Student: The target is a halobacterial output domain-containing protein from Halolamina, possibly just one domain of it: MDRDNQGVAERVVGAVATVSGVDPLVLPPLYDAIDPDALDALVEGMTDGEVVFTYAECEITVTAAGVIDVEGSGPATRSAETVPTSN

The starting binder is a nanobody, numbered sequentially along its chain: QVQLQESGGGLVQAGGSLRLSCAASGNIFSLLIMGWYRQAPGKERELVASIFSEGARAYADSVKGRFTISRDNAKNTVYLQMNSLKPEDTAVYYCAAGSGGNFPIGILSPNGFNYWGQGTQVTVSS

A model of the two together, with the target as the first chain:
Amino acid sequence: MDRDNQGVAERVVGAVATVSGVDPLVLPPLYDAIDPDALDALVEGMTDGEVVFTYAECEITVTAAGVIDVEGSGPATRSAETVPTSN
Amino acid sequence: QVQLQESGGGLVQAGGSLRLSCAASGNIFSLLIMGWYRQAPGKERELVASIFSEGARAYADSVKGRFTISRDNAKNTVYLQMNSLKPEDTAVYYCAAGSGGNFPIGILSPNGFNYWGQGTQVTVSS
């Protein structure tokens, strides 16, 4: 399968990294949660609806339009809310 | 060969709940996907929800937030929990299962499923 790097699967990894506040390279492989090529093909073929799965301790929802929603803590979610000894 | 046995349909008032079950037997270890489709009178069969062997779930927009698909691997049974039922949910609900291969484009179409149950009627009165 020939693809530019604009697929939904790549965008999911990026979204989880952003929510979790970590480098994408430290996240588990997406393949452990869902085949990335299968996710891309599924979303491309849908006319309505959504796909839901768990990845990196987050719940991921991807709509047929390719809109990605990430819920959950992730491995380091909200590290910015944890203030070390900065007083 | 795989046999699918549906149960749990019936008559319920709007706002109510039902739980459908689909037990699979036979050569079930090759199944990639199981799901629920529905067909109302005069309409084409449409996806309701499906669940993949790796745990991903898909839902039609018309049921998201109200219906939940789940699987009990020990019993080889897929469930559809239907909450907040509306008269437009009235239909025959079919369990379906597919085996083999990758996720081709159109995997959620009825033609992508190898095995079908006989259907169970769900009627939602207003």

Where do they meet?

Tutor: The target offers a strand from Glu50 to Phe53, helical residues Ala33, Ala38, Ala41 and Leu42, and loop residues Ile34, Met46, Asp48 and Gly49. The binder's CDR2 runs along the strand, CDR3 lies against the helical surface, and framework residues Asp61 and Lys64 meet the target around Asp48 to Glu50. Nothing here has been made or tested; structures and binding effects are all predictions. Each design is compared with the reference, the best so far.

Student: In CDR2, Tyr59 makes a backbone hydrogen bond with target Glu50 and rests on Val52. Would tyrosine 59 to proline hurt the binder's grip?

Tutor: Yes, predicted binding weakens greatly, and no reliable pose emerges. Proline lacks a backbone NH and restricts the chain, which probably disrupts pairing with the target strand.

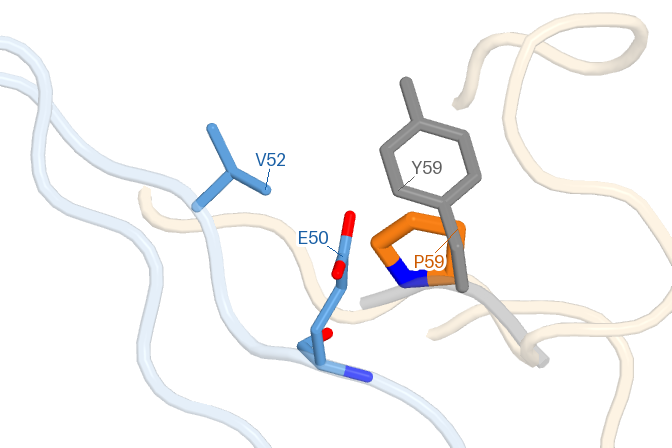
Tyrosine 59 to proline near target Glu50 and Val52, with the old side chain gray, the new one orange and target residues blue. In every panel, a dashed line is a polar contact in that particular model; a bond that most other predictions lack is treated as absent in the text.

Student: Ala56 in CDR2 contacts target Ile34, while Phe103 and Ile107 in CDR3 contact Ala38 and Leu42 respectively. How do alanine 56 to asparagine, phenylalanine 103 to isoleucine and isoleucine 107 to phenylalanine affect the bound state?

Tutor: It is strongly destabilised in the prediction. With no trustworthy pose and several nonpolar contacts altered together, the cause can't be assigned.

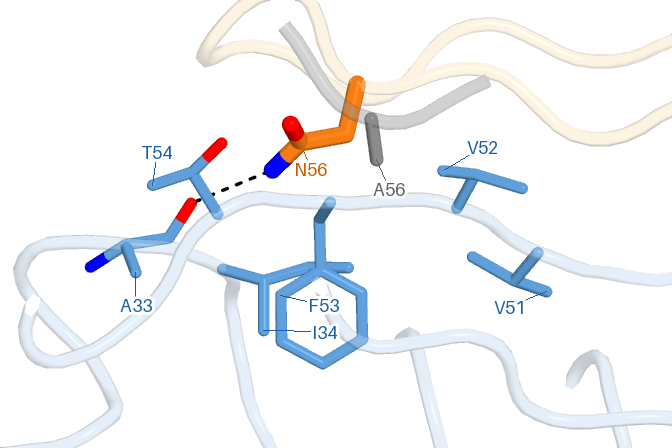
Alanine 56 to asparagine, near target Ile34, Val52 and Phe53.

Student: Ile105 in CDR3 only grazes target Ala41, Glu44 and Gly45. Would binding be better or worse after isoleucine 105 to tyrosine?

Tutor: Neither; it is predicted to be similar. Tyrosine finds no lasting contact, and binder Phe103 loses its contact with Ala38. Position 105 seems peripheral, and the reference stays.

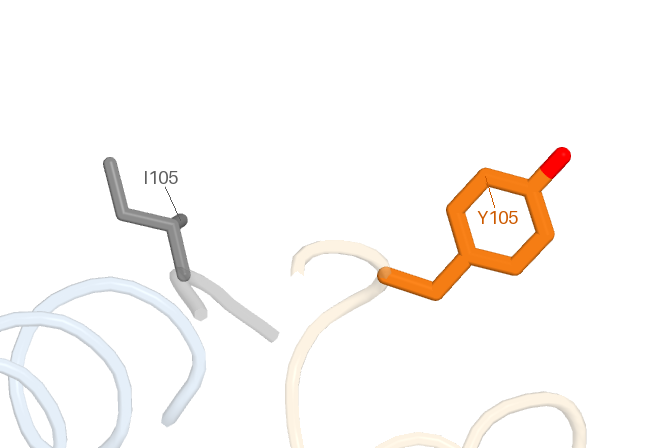
Isoleucine 105 to tyrosine, with the old binder laid onto the new pose.

Student: Glu54 in CDR2 brushes target Ala33 and Ile34. Is glutamate 54 to leucine predicted to strengthen or weaken binding?

Tutor: Predicted binding stays about the same. Leucine settles against Ala33, but that small contact apparently adds too little, and it isn't kept.

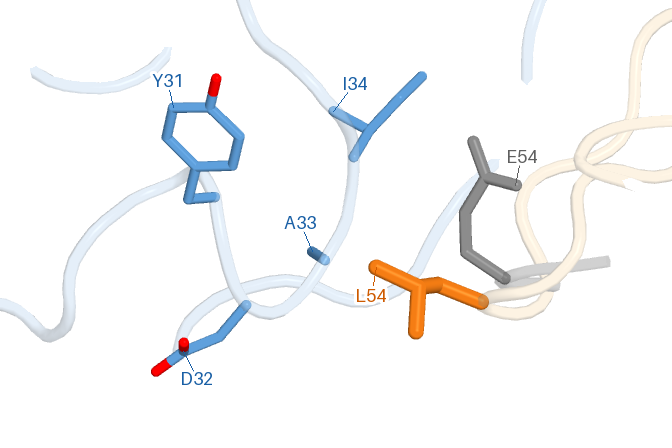
Glutamate 54 to leucine, near target Ala33 and Ile34.

Student: Ala58 in CDR2 just reaches target Glu50 and Val51. Can I change alanine 58 to valine without losing binding?

Tutor: Yes, predicted binding improves, and this becomes the reference. Valine nestles against Val51. Its branched side chain suits a strand and probably fills nonpolar space that alanine leaves open.

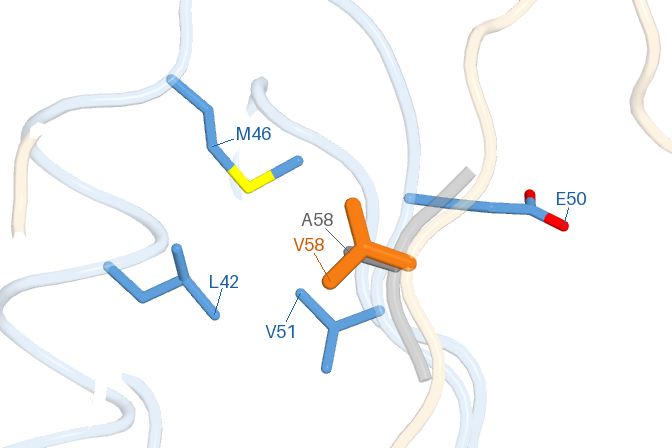
Alanine 58 to valine, near target Leu42, Met46, Glu50 and Val51.

Student: In this reference, Arg57 in CDR2 pairs its backbone with target Val52 and forms a salt bridge with target Glu59. In CDR3, Ile107 contacts Leu42 and Leu108 contacts Met46. Would arginine 57 to proline, isoleucine 107 to arginine and leucine 108 to phenylalanine hurt the grip?

Tutor: Yes, severely, by prediction, leaving no dependable pose. Proline could break the strand pairing, arginine brings charge to a nonpolar patch, and phenylalanine adds bulk. Any might be responsible.

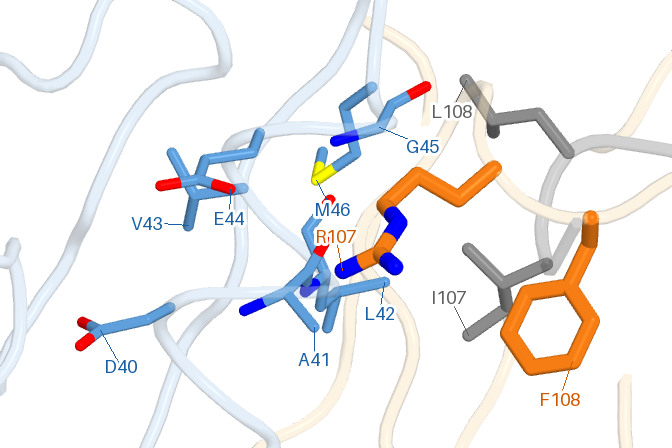
Leucine 108 to phenylalanine and isoleucine 107 to arginine near target Leu42 and Met46, with the variant laid onto the earlier design's pose.

Student: Glu54 still skims target Ala33 and Ile34, Arg57 engages Val52 and Glu59, and Tyr59 engages Glu50 and Val52. What do glutamate 54 to phenylalanine, arginine 57 to lysine and tyrosine 59 to asparagine do to the bound state?

Tutor: It is predicted to be stabilised, and all three enter the new reference. Phe54 lies against Ile34. Lys57 and Asn59 keep the backbone hydrogen bonds, though the salt bridge and tyrosine's contact with Val52 go. The ring's nonpolar contact is a plausible gain, but this design alone can't apportion credit.

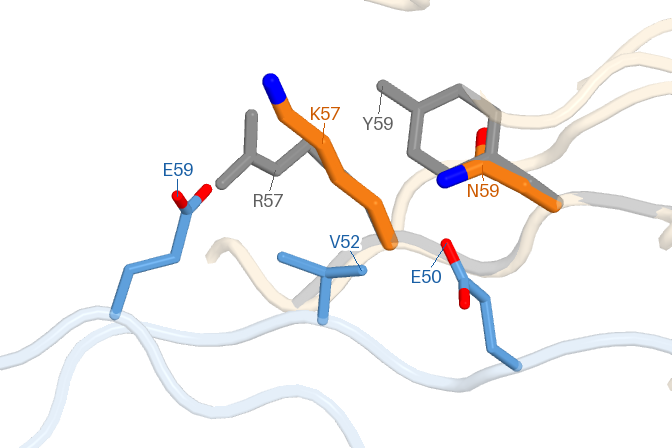
Arginine 57 to lysine and tyrosine 59 to asparagine, near target Glu50, Val52 and Glu59.

Student: Asn59 now holds target Glu50 through its backbone. Is binding better or worse after asparagine 59 to tyrosine?

Tutor: Neither, in the prediction, so Asn59 stays. Tyrosine regains the Val52 contact and keeps the hydrogen bond, suggesting the backbone matters more here than the side chain.

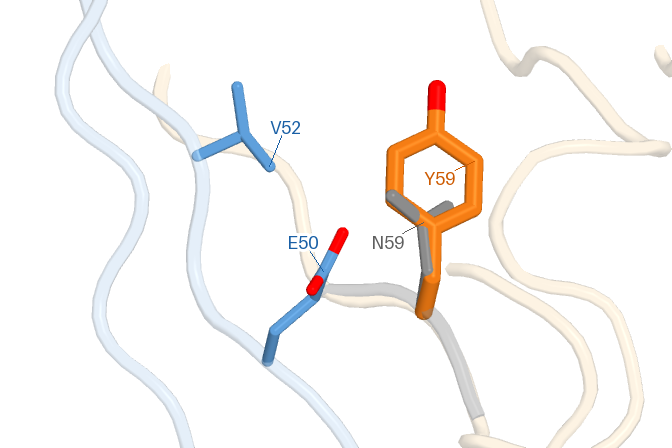
Asparagine 59 to tyrosine, near target Glu50 and Val52.

Student: Phe54 contacts target Ile34, Lys57 pairs with Val52, and Pro104 in CDR3 sits on Ala38 and Ala41. Do phenylalanine 54 to glutamate, lysine 57 to arginine and proline 104 to tryptophan strengthen or weaken binding?

Tutor: They are predicted to weaken it. Arginine restores the salt bridge to target Glu59 and leans on Val52, while tryptophan contacts Ala38 and Leu42. Glutamate only grazes Ala33. Losing the contacts with Ile34 or Ala41 may outweigh those gains.

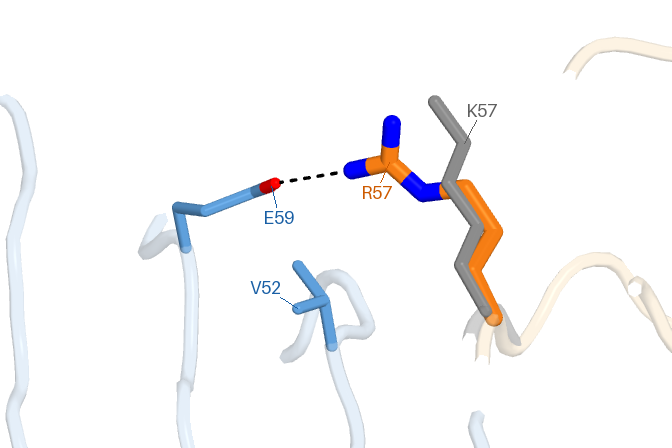
Lysine 57 to arginine, near target Val52 and Glu59.

Student: Can I make just phenylalanine 54 to glutamate, replacing the ring against target Ile34, without losing binding?

Tutor: No, predicted binding drops. Glutamate again scarcely reaches Ala33. This isolates Phe54 as a contributor, probably because it covers Ile34, which neither glutamate nor the earlier leucine does.

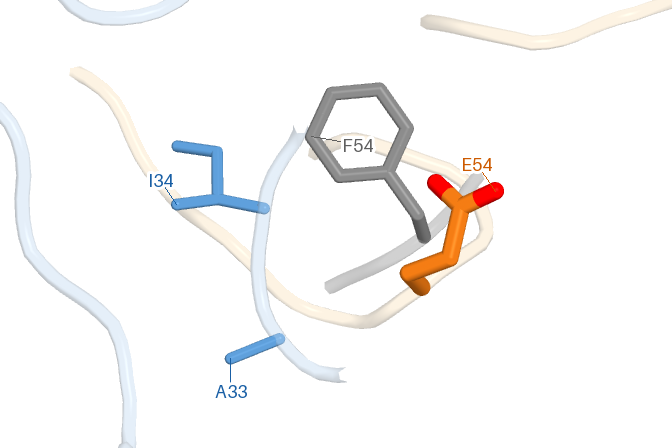
Phenylalanine 54 to glutamate, near target Ala33 and Ile34.

Student: Phe54 covers target Ile34, neighbouring Gly55 brushes Val52, and Leu108 contacts Leu42 and Met46. Would phenylalanine 54 to isoleucine, glycine 55 to alanine and leucine 108 to phenylalanine hurt the grip?

Tutor: Yes, predicted binding falls sharply, and the binder can't be placed with confidence. Glycine may permit a turn that alanine resists, or a ring at 108 may crowd the target, but neither is isolated.

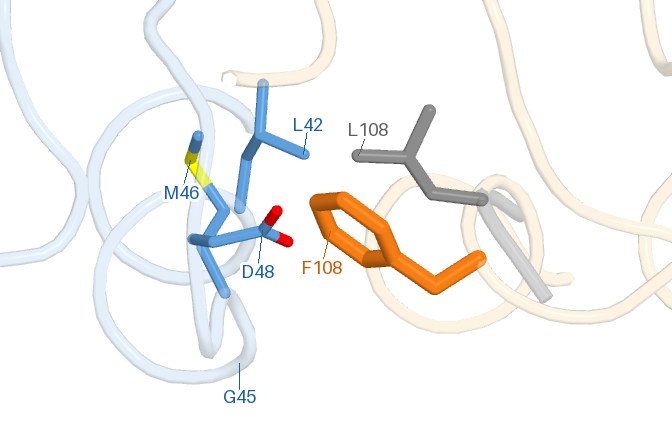
Leucine 108 to phenylalanine, near target Leu42, Gly45 and Met46.

Student: Ala56 lightly touches target Ile34, Val52 and Phe53, while Lys57 and Asn59 pair with the strand. How would you characterise the bound state after alanine 56 to valine, lysine 57 to arginine and asparagine 59 to tyrosine?

Tutor: Essentially unaltered in the prediction, so the reference stands. Valine contacts Ile34 and Phe53, arginine and tyrosine both rest on Val52, and the salt bridge returns. The contacts don't explain why these additions bring no gain.

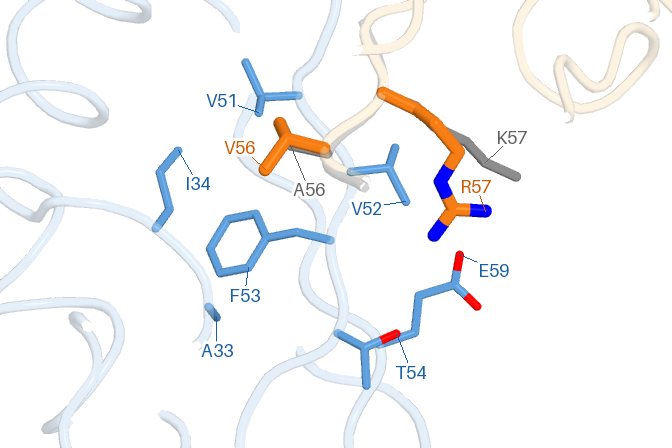
Lysine 57 to arginine and alanine 56 to valine, near target Ile34, Val52, Phe53 and Glu59.

Student: Pro104 sits on target Ala38 and Ala41. Better or worse after proline 104 to tyrosine?

Tutor: Worse, according to the prediction. Tyrosine touches the same alanines, so contacts alone don't account for it. Proline's rigidity may help shape CDR3, or its compact ring may fit the helix better.

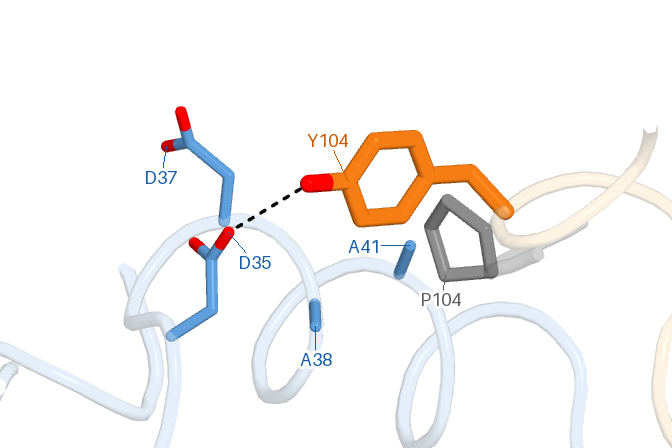
Proline 104 to tyrosine, near target Asp37, Ala38 and Ala41.

Student: Again, Phe54 covers target Ile34, Ala56 skims Ile34, Val52 and Phe53, and Lys57 pairs with Val52. Do phenylalanine 54 to glutamine, alanine 56 to valine and lysine 57 to arginine strengthen or weaken binding?

Tutor: They are predicted to weaken it. Valine and arginine make their added contacts as before, but glutamine only brushes Ala33, and binder Phe52 loses Leu42. Since Val56 and Arg57 are tolerated in another design, losing the ring is the likeliest cause.

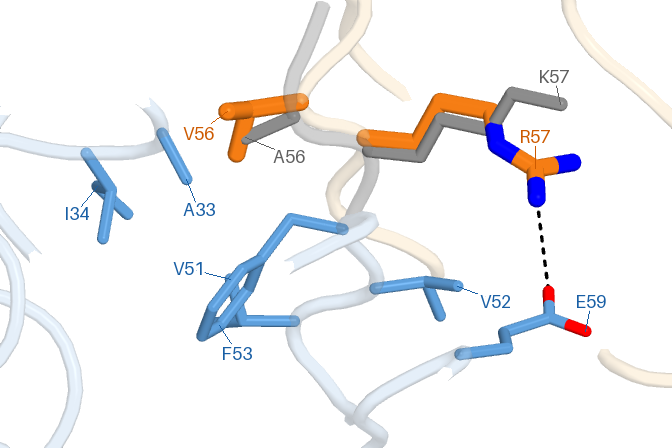
Lysine 57 to arginine and alanine 56 to valine, near target Ala33, Ile34, Val52 and Glu59.

Student: Gly55 grazes target Val52, Ala56 lies by Ile34, Val52 and Phe53, and Pro104 meets Ala38 and Ala41. Can I combine glycine 55 to asparagine, alanine 56 to arginine and proline 104 to glycine without losing binding?

Tutor: No, a large loss is predicted, with no credible pose. Arginine puts a long, charged side chain among nonpolar residues, and the other replacements change loop flexibility. Their shares can't be separated.

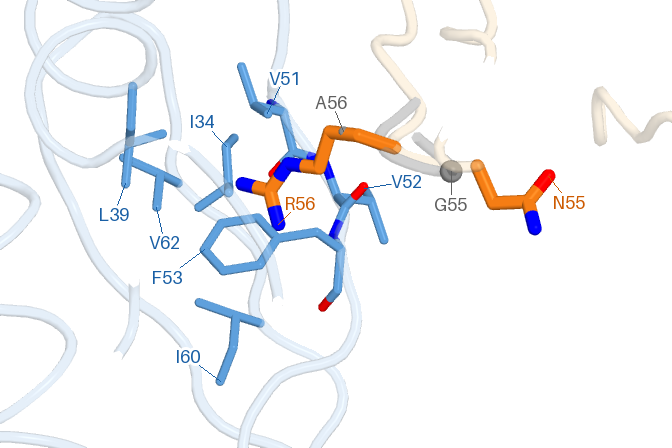
Alanine 56 to arginine and glycine 55 to asparagine near target Ile34, Val52 and Phe53, with the variant laid onto the earlier design's pose.

Student: Would alanine 56 to valine alone, where alanine skims target Ile34, Val52 and Phe53, hurt the grip?

Tutor: No, predicted binding holds steady. Valine fits against Ile34 and Phe53, so there seems to be room for a little more bulk, without reward. Ala56 stays.

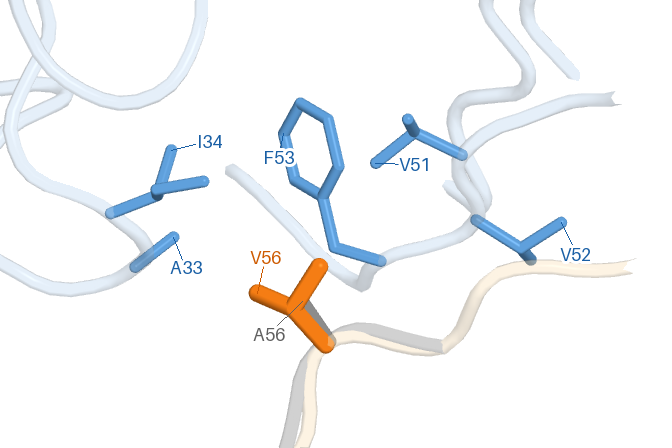
Alanine 56 to valine, near target Ile34, Val52 and Phe53.

Student: Asn59 makes its backbone hydrogen bond with target Glu50. What does asparagine 59 to proline do to the bound state?

Tutor: The prediction has it destabilised. Proline contacts Val52, but the hydrogen bond disappears, and binder Asp61 lets go of Asp48. Phe54 gains contacts with Ala38 and Leu42, and Lys57 with Val52, apparently without compensating. As with the earlier proline here, broken strand pairing is the likely reason.

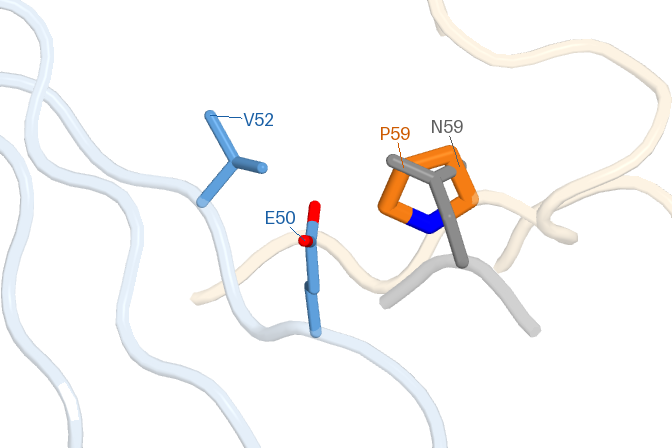
Asparagine 59 to proline, near target Glu50 and Val52.

Student: Ala56 lies by target Ile34, Val52 and Phe53, Asn59 pairs with Glu50, and Phe103 contacts Ala38 and Leu42. Better or worse after alanine 56 to phenylalanine, asparagine 59 to leucine and phenylalanine 103 to leucine?

Tutor: Far worse in the prediction, with no convincing pose. A ring may be too big at 56, and leucine may cover the helix less well, but no single replacement can be blamed.

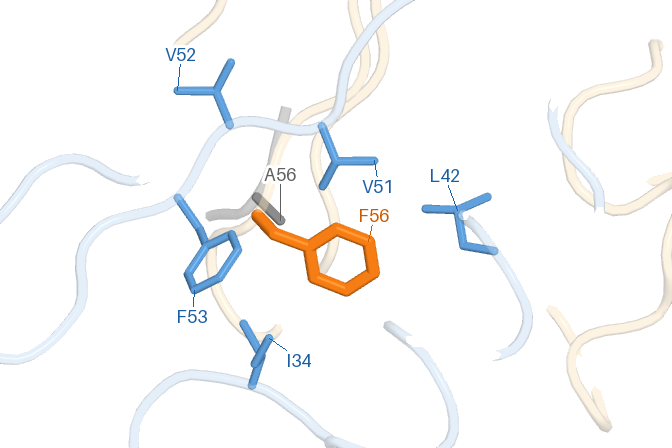
Alanine 56 to phenylalanine, near target Ile34, Leu42 and Phe53.

Student: Which design is best overall?

Tutor: The one with Phe54, Lys57, Val58 and Asn59. It is predicted to bind far better than the start, with a confidently modelled interface: QVQLQESGGGLVQAGGSLRLSCAASGNIFSLLIMGWYRQAPGKERELVASIFSFGAKVNADSVKGRFTISRDNAKNTVYLQMNSLKPEDTAVYYCAAGSGGNFPIGILSPNGFNYWGQGTQVTVSS

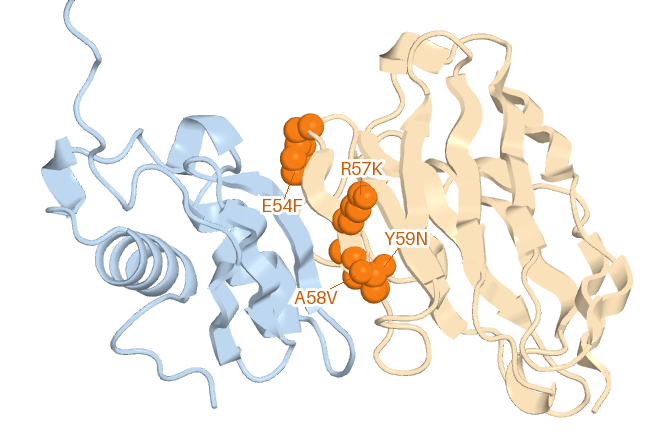
The whole final complex, with the target pale blue, the binder pale orange and side chains that differ from the start as orange spheres.

Student: So what does this target want from a binder?

Tutor: The predictions favor a CDR2 whose backbone pairs with target Val52 and Glu50 through positions 57 and 59. Lysine or arginine serves at 57, and asparagine or tyrosine at 59. Nonpolar side chains support that pairing: valine at 58 by Val51, phenylalanine at 54 over Ile34, and alanine or valine at 56.

They also favor compact, rigid Pro104 on target Ala38 and Ala41. The best design keeps Phe52, Phe103 and Leu108 around Leu42, with Asp61 and Lys64 engaging Asp48 to Glu50, though none of these is replaced alone.

Avoid proline at 59, glutamate and probably glutamine at 54, and large aromatics at 104. Be wary of proline at 57, large residues at 56, and replacing Gly55, Phe103, Ile107 or Leu108, although that evidence comes only from combined replacements.